Student: How does a small binder grip a surface where oily side chains sit among acidic ones? The target is a VapC family toxin from a type II toxin-antitoxin system of Armatimonas sp.

Target sequence: MPSYLLDTNIFVHAIRNSTLWQTKIVPLHDPLNTIPACVYSVVTEGELRSLVHQLGWGAAKHTQLQSLLAQIRRLDISTTAILQDYATIDSHCRTSGFTLSKNDLWIAATASALGLTLLTTDKDFDPLDGVFLNRIWIDPT

The starting minibinder, 63 residues long: MKSLRDGITEEEYEYFFREKLKRGVEEYEEGIMTEEELAFYLEPLEEMRKRFLEYKEKRKKKQ

This is the structural model for those sequences.
Amino acid sequence: MPSYLLDTNIFVHAIRNSTLWQTKIVPLHDPLNTIPACVYSVVTEGELRSLVHQLGWGAAKHTQLQSLLAQIRRLDISTTAILQDYATIDSHCRTSGFTLSKNDLWIAATASALGLTLLTTDKDFDPLDGVFLNRIWIDPT
Amino acid sequence: MKSLRDGITEEEYEYFFREKLKRGVEEYEEGIMTEEELAFYLEPLEEMRKRFLEYKEKRKKKQ
């Protein structure tokens, strides 16, 4: 069974206990109860900490997020494998005229280097699926 | 479609695949990965290779 790399919006849906979380994410993938356990990137934590401010989350949601992040293994981005895959993916994106945000590029490189399946609601990773990483896209509509 | 598979040759992909395979085998031989962890690493890698080759074959038939 593949281990999932959880993207930023997956955490947002979990903390909000959104309809998408309840009706699609949990029934299809149950990301908090997988074996092996899911992981997330340090880049994703940076994005989540920024989103706490942008979404106006109060103390309760901030505490829930901190508790959830503490339960899931966080991956650093400093390994040679991740750095090499960052360069490879970035090079092919540039050659093909695709634009990926720097944060998404780091997340993609992490999934690629570690053989993790990316779980995301974001279509920005579509060009990478089946070549640099395997991705599960959750349609948020 | 907007897939990087359109701009990557089979030769380039096989190089990428072989490098990933080498990394996994090296980590297993060094004791960093268990046999089970190596299997979890390799399974999605093989699936991705299969998906890439199938994509390229379908594009040949359309052209």
């Amino acid at each position: 069974m593949p281990s999932y790399l959880l993207d930023t919006n997956i955490f947002v849906h979990a903390i909000r206990n959104s309809t998408l979380w309840q009706t699609k994410i949990v029934p299809l993938h149950d990301p908090l109860n997988t074996i092996p356990a899911c992981v997330y990137s340090v880049v994703t934590e940076g994005e989540l900490r920024s989103l706490v401010h942008q979404l106006g989350w109060g103390a309760a949601k901030h505490t829930q997020l901190q508790s959830l992040l503490a339960q899931i293994r966080r991956l650093d981005i400093s390994t040679t494998a991740i750095l090499q895959d960052y360069a490879t993916i970035d090079s092919h994106c540039r050659t093909s005229g695709f634009t990926l945000s720097k944060n998404d590029l780091w997340i993609a490189a992490t999934a690629s280097a570690l053989g993790l399946t990316l779980l995301t609601t974001d279509k920005d990773f579509d060009p990478l699926d089946g070549v640099f990483l395997n991705r599960i896209w959750i349609d948020p509509t | 479609m907007k897939s990087l598979r359109d701009g990557i040759t089979e030769e380039e992909y096989e190089y990428f695949f072989r490098e990933k395979l080498k990394r996994g085998v090296e980590e297993y031989e060094e004791g960093i990965m268990t046999e089970e962890e190596l299997a979890f690493y390799l399974e999605p890698l093989e699936e991705m290779r299969k998906r890439f080759l199938e994509y390229k074959e379908k594009r040949k038939k359309k052209q």

Tutor: It has to cover nonpolar groups while giving nearby polar groups partners. The target offers Phe98, Val131 and Phe132 alongside the acidic Asp85 and Asp129, and the binder meets them with an opening loop and two helices. All structures and binding effects here are computed, so none is an experimental finding.

Student: What does M48I, in the binder's second helix, do?

Tutor: Predicted affinity increases, and this becomes the current lead. Met48 lies against the target loop from Gly130 to Leu133. Ile48 gives up Phe132 and reaches Asn134, while binder Met1 and Pro44 lose contacts with the target. A stiffer, branched side chain may fit this loop better.

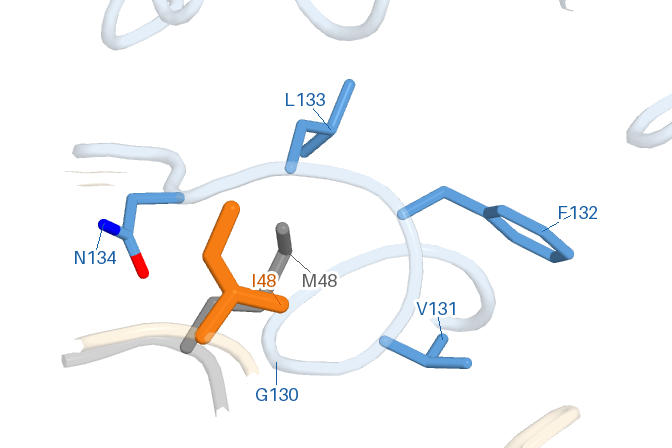
M48I beside target Gly130 to Asn134, with the old side chain gray, the new one orange and target residues blue. Dashes in these pictures mark polar contacts in a single prediction; some don't hold up in repeat predictions, and the text doesn't count them.

Student: And S3R with L4H, in the opening loop?

Tutor: Predicted affinity decreases sharply, so the lead stays. Leu4 sits among target His92, Cys93, Phe98, Pro127, Leu128 and Phe132, with a backbone hydrogen bond to Pro127. His4 loses all this and only grazes Thr95 and Gly97, while position 3 stays marginal. Polar histidine probably suits the pocket poorly, though Arg3 may share responsibility.

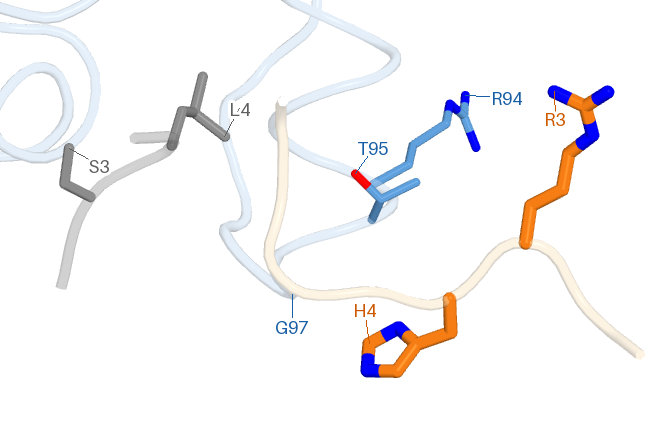
S3R and L4H near target Arg94, Thr95 and Gly97, with the old binder laid onto the new pose.

Student: What about K20Y and E47G, one in each helix?

Tutor: This is expected to be a much weaker binder, with no reliable placement on the target. In the lead, Lys20 forms a salt bridge with target Asp85 and a hydrogen bond to the Ser112 backbone, while Glu47 only brushes Asn134. Tyrosine removes the charge and glycine can loosen a helix, so either could be responsible.

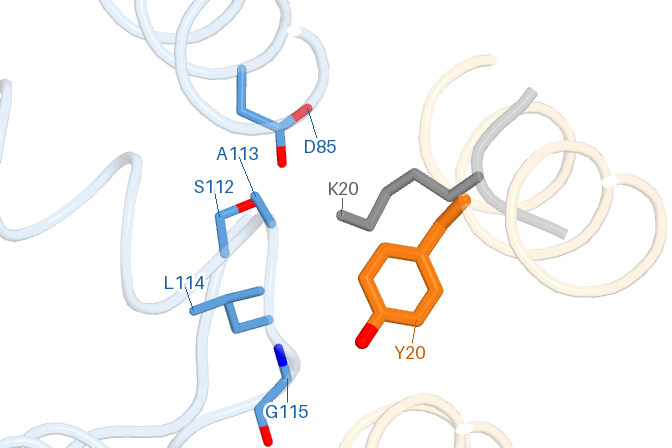
K20Y laid onto the earlier pose, near target Asp85 and Ser112 to Gly115.

Student: How does L4I fare with F52L, in the second helix?

Tutor: There is a large decrease in predicted affinity, and the binding position becomes uncertain. Isoleucine branches closer to the backbone, which may not suit Leu4's pocket, and leucine offers target Val131 less surface than Phe52 does. Their effects cannot be separated.

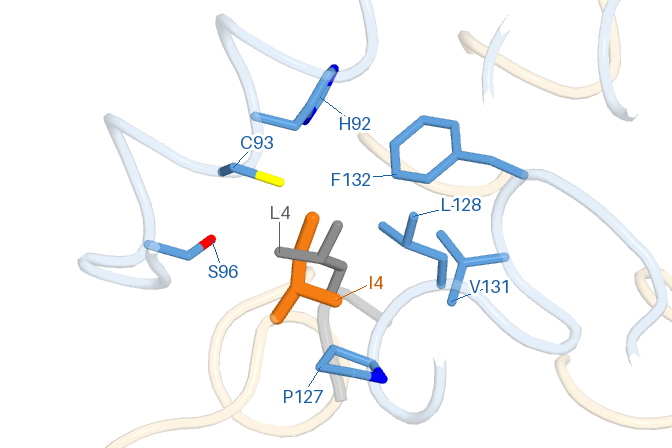
L4I among target His92, Cys93, Ser96, Pro127, Leu128, Val131 and Phe132.

Student: And L4F alone?

Tutor: It is expected to be a weaker binder. Phe4 keeps leucine's pocket neighbors and adds target Ser96, but loses the backbone hydrogen bond to Pro127. The larger ring may displace the loop, and new hydrogen bonds from binder Arg5 and Tyr13 apparently do not compensate.

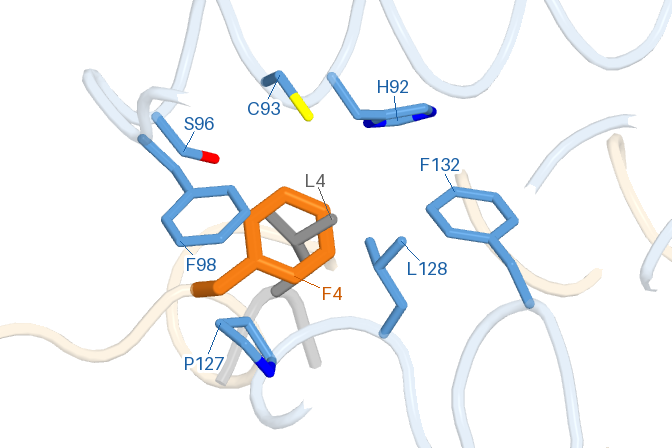
L4F among target His92, Cys93, Ser96, Phe98, Pro127, Leu128 and Phe132.

Student: What happens with F16M, in the first helix, and R51E, in the second?

Tutor: Predicted affinity decreases steeply, and no dependable arrangement emerges. In the lead, Phe16 rests against target Thr88 and Phe132, while Arg51 forms a salt bridge with Asp129 and a hydrogen bond with Asn134. Glutamate would probably repel Asp129, though losing the ring at 16 may also matter.

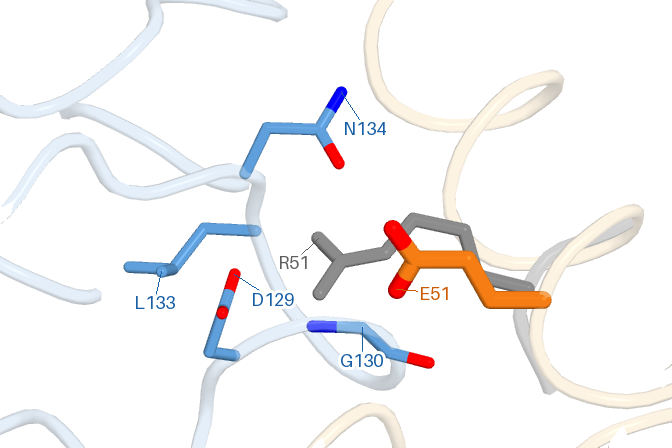
R51E laid onto the earlier pose, near target Asp129, Gly130, Leu133 and Asn134.

Student: What does I48Y do?

Tutor: A far weaker binder is expected, with no trustworthy pose. Ile48 nestles against target Gly130, Val131, Leu133 and Asn134. Since both methionine and isoleucine are accommodated, tyrosine's rigid ring and hydroxyl are probably too bulky here.

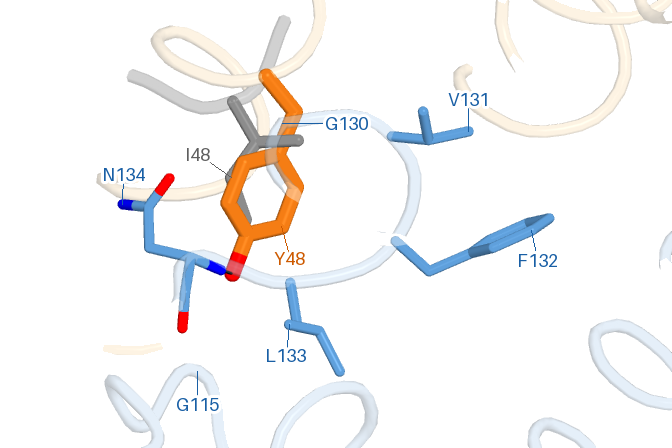
I48Y beside target Gly115 and Gly130 to Asn134.

Student: And R51S?

Tutor: Predicted affinity decreases greatly. Short, neutral Ser51 makes no lasting contact, so the links to target Asp129, Gly130 and Asn134 vanish, and binder Phe52 also leaves Val131. This single mutation suggests that position 51 needs reach, positive charge or both.

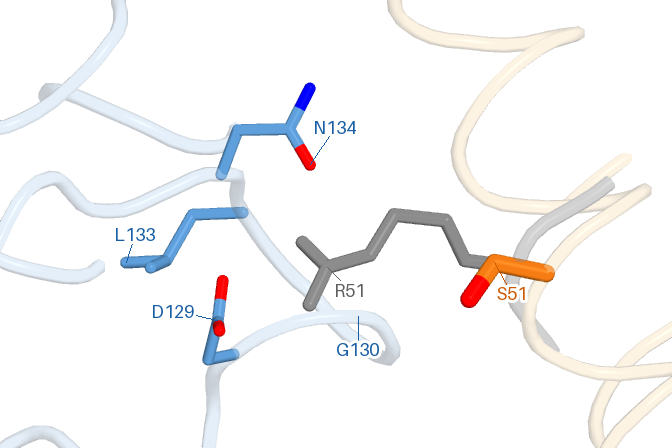
R51S near target Asp129, Gly130, Leu133 and Asn134.

Student: How about F16L with F52E?

Tutor: The pair is expected to make a much weaker binder, and its placement is unresolved. It removes the ring beside target Thr88 and Phe132 and the ring covering Val131. Putting a charge against valine is plausibly costly, but neither mutation is isolated.

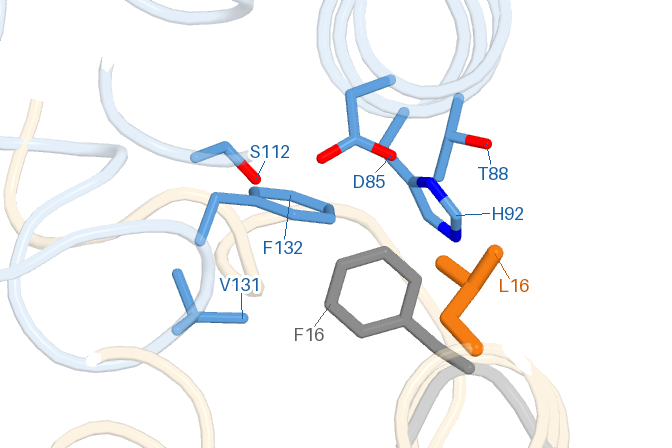
F16L laid onto the earlier pose, near target Asp85, Thr88, His92, Ser112, Val131 and Phe132.

Student: What if L4F comes with Y13V, in the first helix?

Tutor: Predicted affinity decreases sharply, with no convincing bound arrangement. L4F alone is less damaging, which suggests that Y13V adds to the harm. Tyr13 leans on target Val131, and valine may be too short to do so. The lead still carries only M48I.

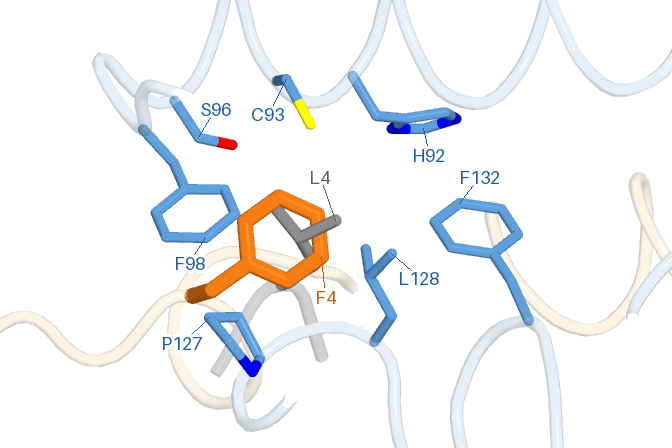
L4F among target His92, Cys93, Ser96, Phe98, Pro127, Leu128 and Phe132.

Student: What about G7Y, in the opening loop?

Tutor: This is expected to be a stronger binder, and it becomes the current lead. Gly7 has no persistent contact, whereas Tyr7 lies against target Ser96 and Phe98. The ring probably extends the nonpolar patch around binder Leu4, and replacing glycine may also steady the loop.

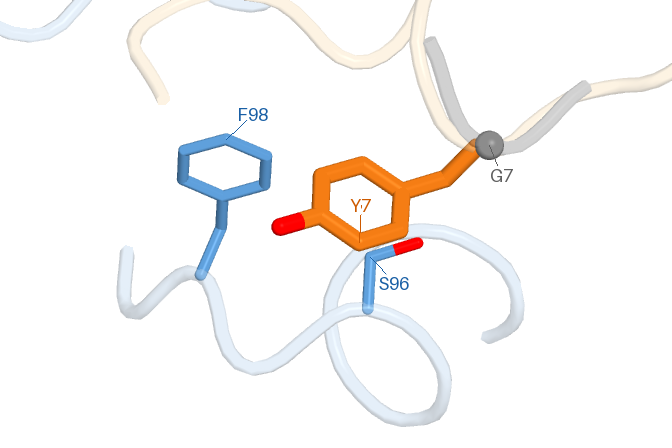
G7Y beside target Ser96 and Phe98.

Student: What does R51K do?

Tutor: Predicted affinity decreases, so it is set aside. Lys51 keeps the hydrogen bond to target Asn134 but loses the Asp129 salt bridge and the contact with Gly130. In this setting, the shorter lysine seems unable to span the partners that arginine does.

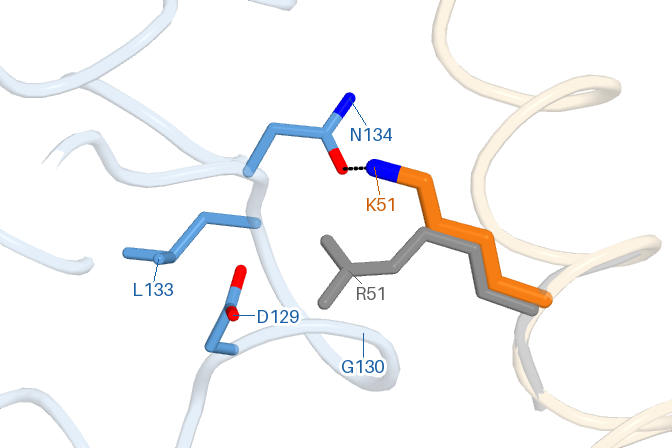
R51K near target Asp129, Gly130, Leu133 and Asn134.

Student: And Y13W?

Tutor: A weaker binder is expected. Trp13 makes a hydrogen bond to the backbone of target Val131 but gives up tyrosine's packing against that residue, and binder Glu47 loses a hydrogen bond to Asn134. The larger ring may simply fit less snugly.

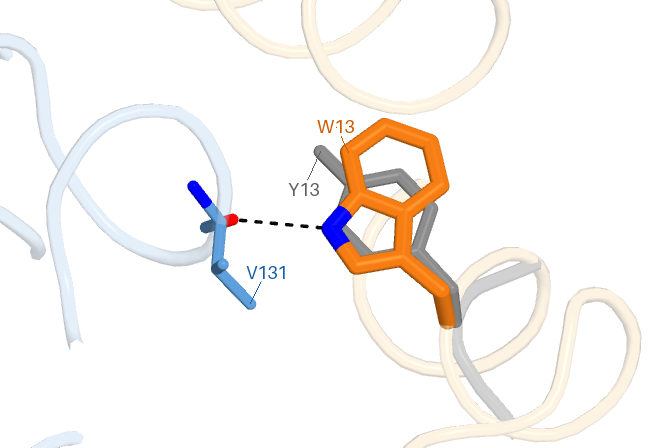
Y13W beside target Val131.

Student: What happens when P44N, in the second helix, accompanies R51K?

Tutor: Predicted affinity increases, and both mutations enter the current lead. Asn44 keeps proline's contact with target Gly115 and adds a hydrogen bond to Thr117. Lys51 now holds Asp129, Gly130 and Asn134, and also bonds to the Arg135 backbone. Elsewhere, binder Arg5 and Lys20 gain hydrogen bonds, while Leu4, Ile8 and Phe16 shed some packing. Since R51K alone lowers predicted affinity, P44N seems to make the difference, perhaps because removing proline lets the helix position lysine better.

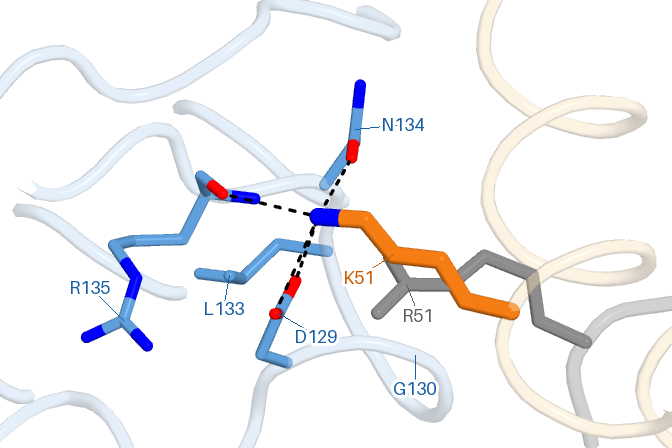
R51K near target Asp129, Gly130, Leu133, Asn134 and Arg135.

Student: What about E43T, in the same helix?

Tutor: Predicted affinity is essentially unchanged, and the lead keeps Glu43. Glutamate only skims target Met1, and threonine makes no regular contact, so little seems at stake at this edge.

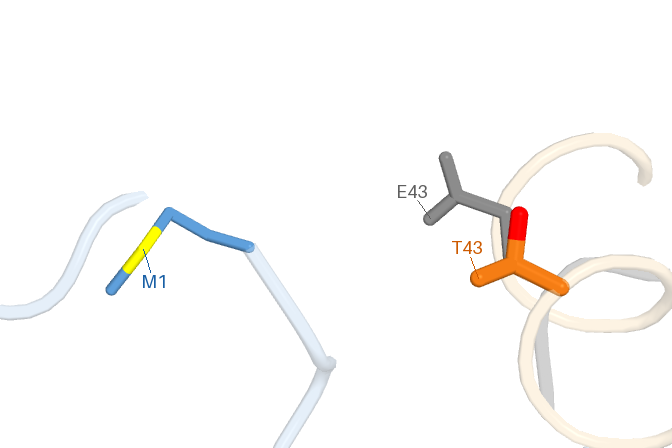
E43T near target Met1.

Student: And R5E, in the opening loop?

Tutor: Predicted affinity decreases. Arg5 donates a hydrogen bond to the backbone of target Asp129 and lies along Gly130 and Val131. Glu5 keeps only Val131. Its carboxylate cannot donate that bond and may be repelled by Asp129, so Arg5 stays.

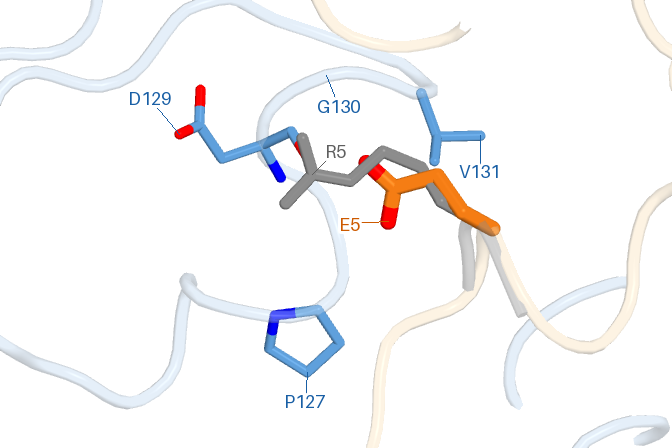
R5E near target Pro127, Asp129, Gly130 and Val131.

Student: How do F16Y and F40I, one in each helix, fare?

Tutor: They are expected to give a stronger binder, and both are kept. The ring at 16 shifts from target His92 to Phe132, while Ile40 retains Pro36 and adds Ser3. Binder Ile8 regains Phe132, Tyr41 reaches Ala113, and Phe52 forms a backbone hydrogen bond with Gly130. The binder may settle more closely overall, but neither mutation can take sole credit.

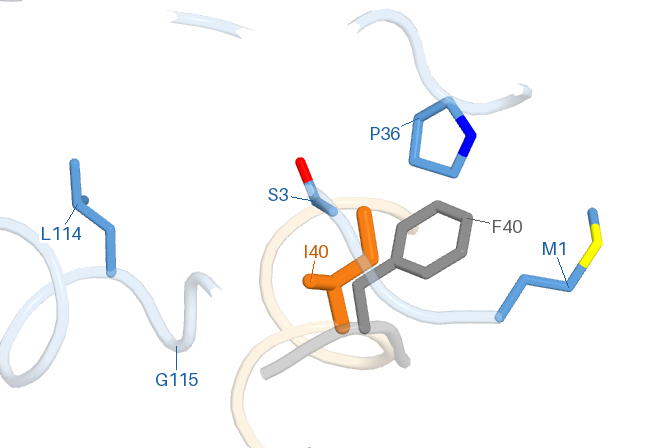
F40I near target Met1, Ser3, Pro36, Leu114 and Gly115.

Student: Which design is best overall?

Tutor: That last one, carrying G7Y, F16Y, F40I, P44N, M48I and R51K. It is expected to be a far stronger binder than the start, and its interface is modelled with confidence. Asn44 no longer bonds to target Thr117, so that bond may be dispensable.

Its sequence: MKSLRDYITEEEYEYYFREKLKRGVEEYEEGIMTEEELAIYLENLEEIRKKFLEYKEKRKKKQ

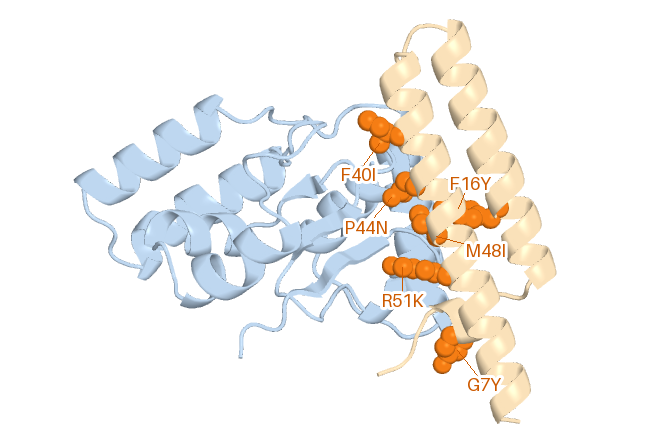
The whole final complex, with the target pale blue, the binder pale orange and side chains that differ from the start as orange spheres.

Student: So what does this target want from a binder?

Tutor: The predictions favor nonpolar side chains of well-matched size. Leucine at binder position 4 fills the pocket by target Phe98, Pro127 and Phe132 while keeping its backbone hydrogen bond, and tyrosine at 7 covers Ser96 and Phe98. Compact isoleucine at 48 fits the target's Gly130 to Asn134 stretch. Tyr13 and Phe52 cover target Val131 and Tyr16 meets Phe132, though the evidence at 16 and 52, as for Ile40, comes only from paired mutations.

They also favor long, positive side chains near the target's acids: Arg5 by the Asp129 backbone, and arginine at 51, or lysine when Asn44 accompanies it, by the Asp129 side chain. Binder Lys20 and Arg23 pair with target Asp85, although neither is tested alone.

They disfavor larger rings at binder positions 4, 13 and 48, a short neutral residue at 51, negative charge facing target Asp129 and, less certainly, polar residues in Leu4's pocket.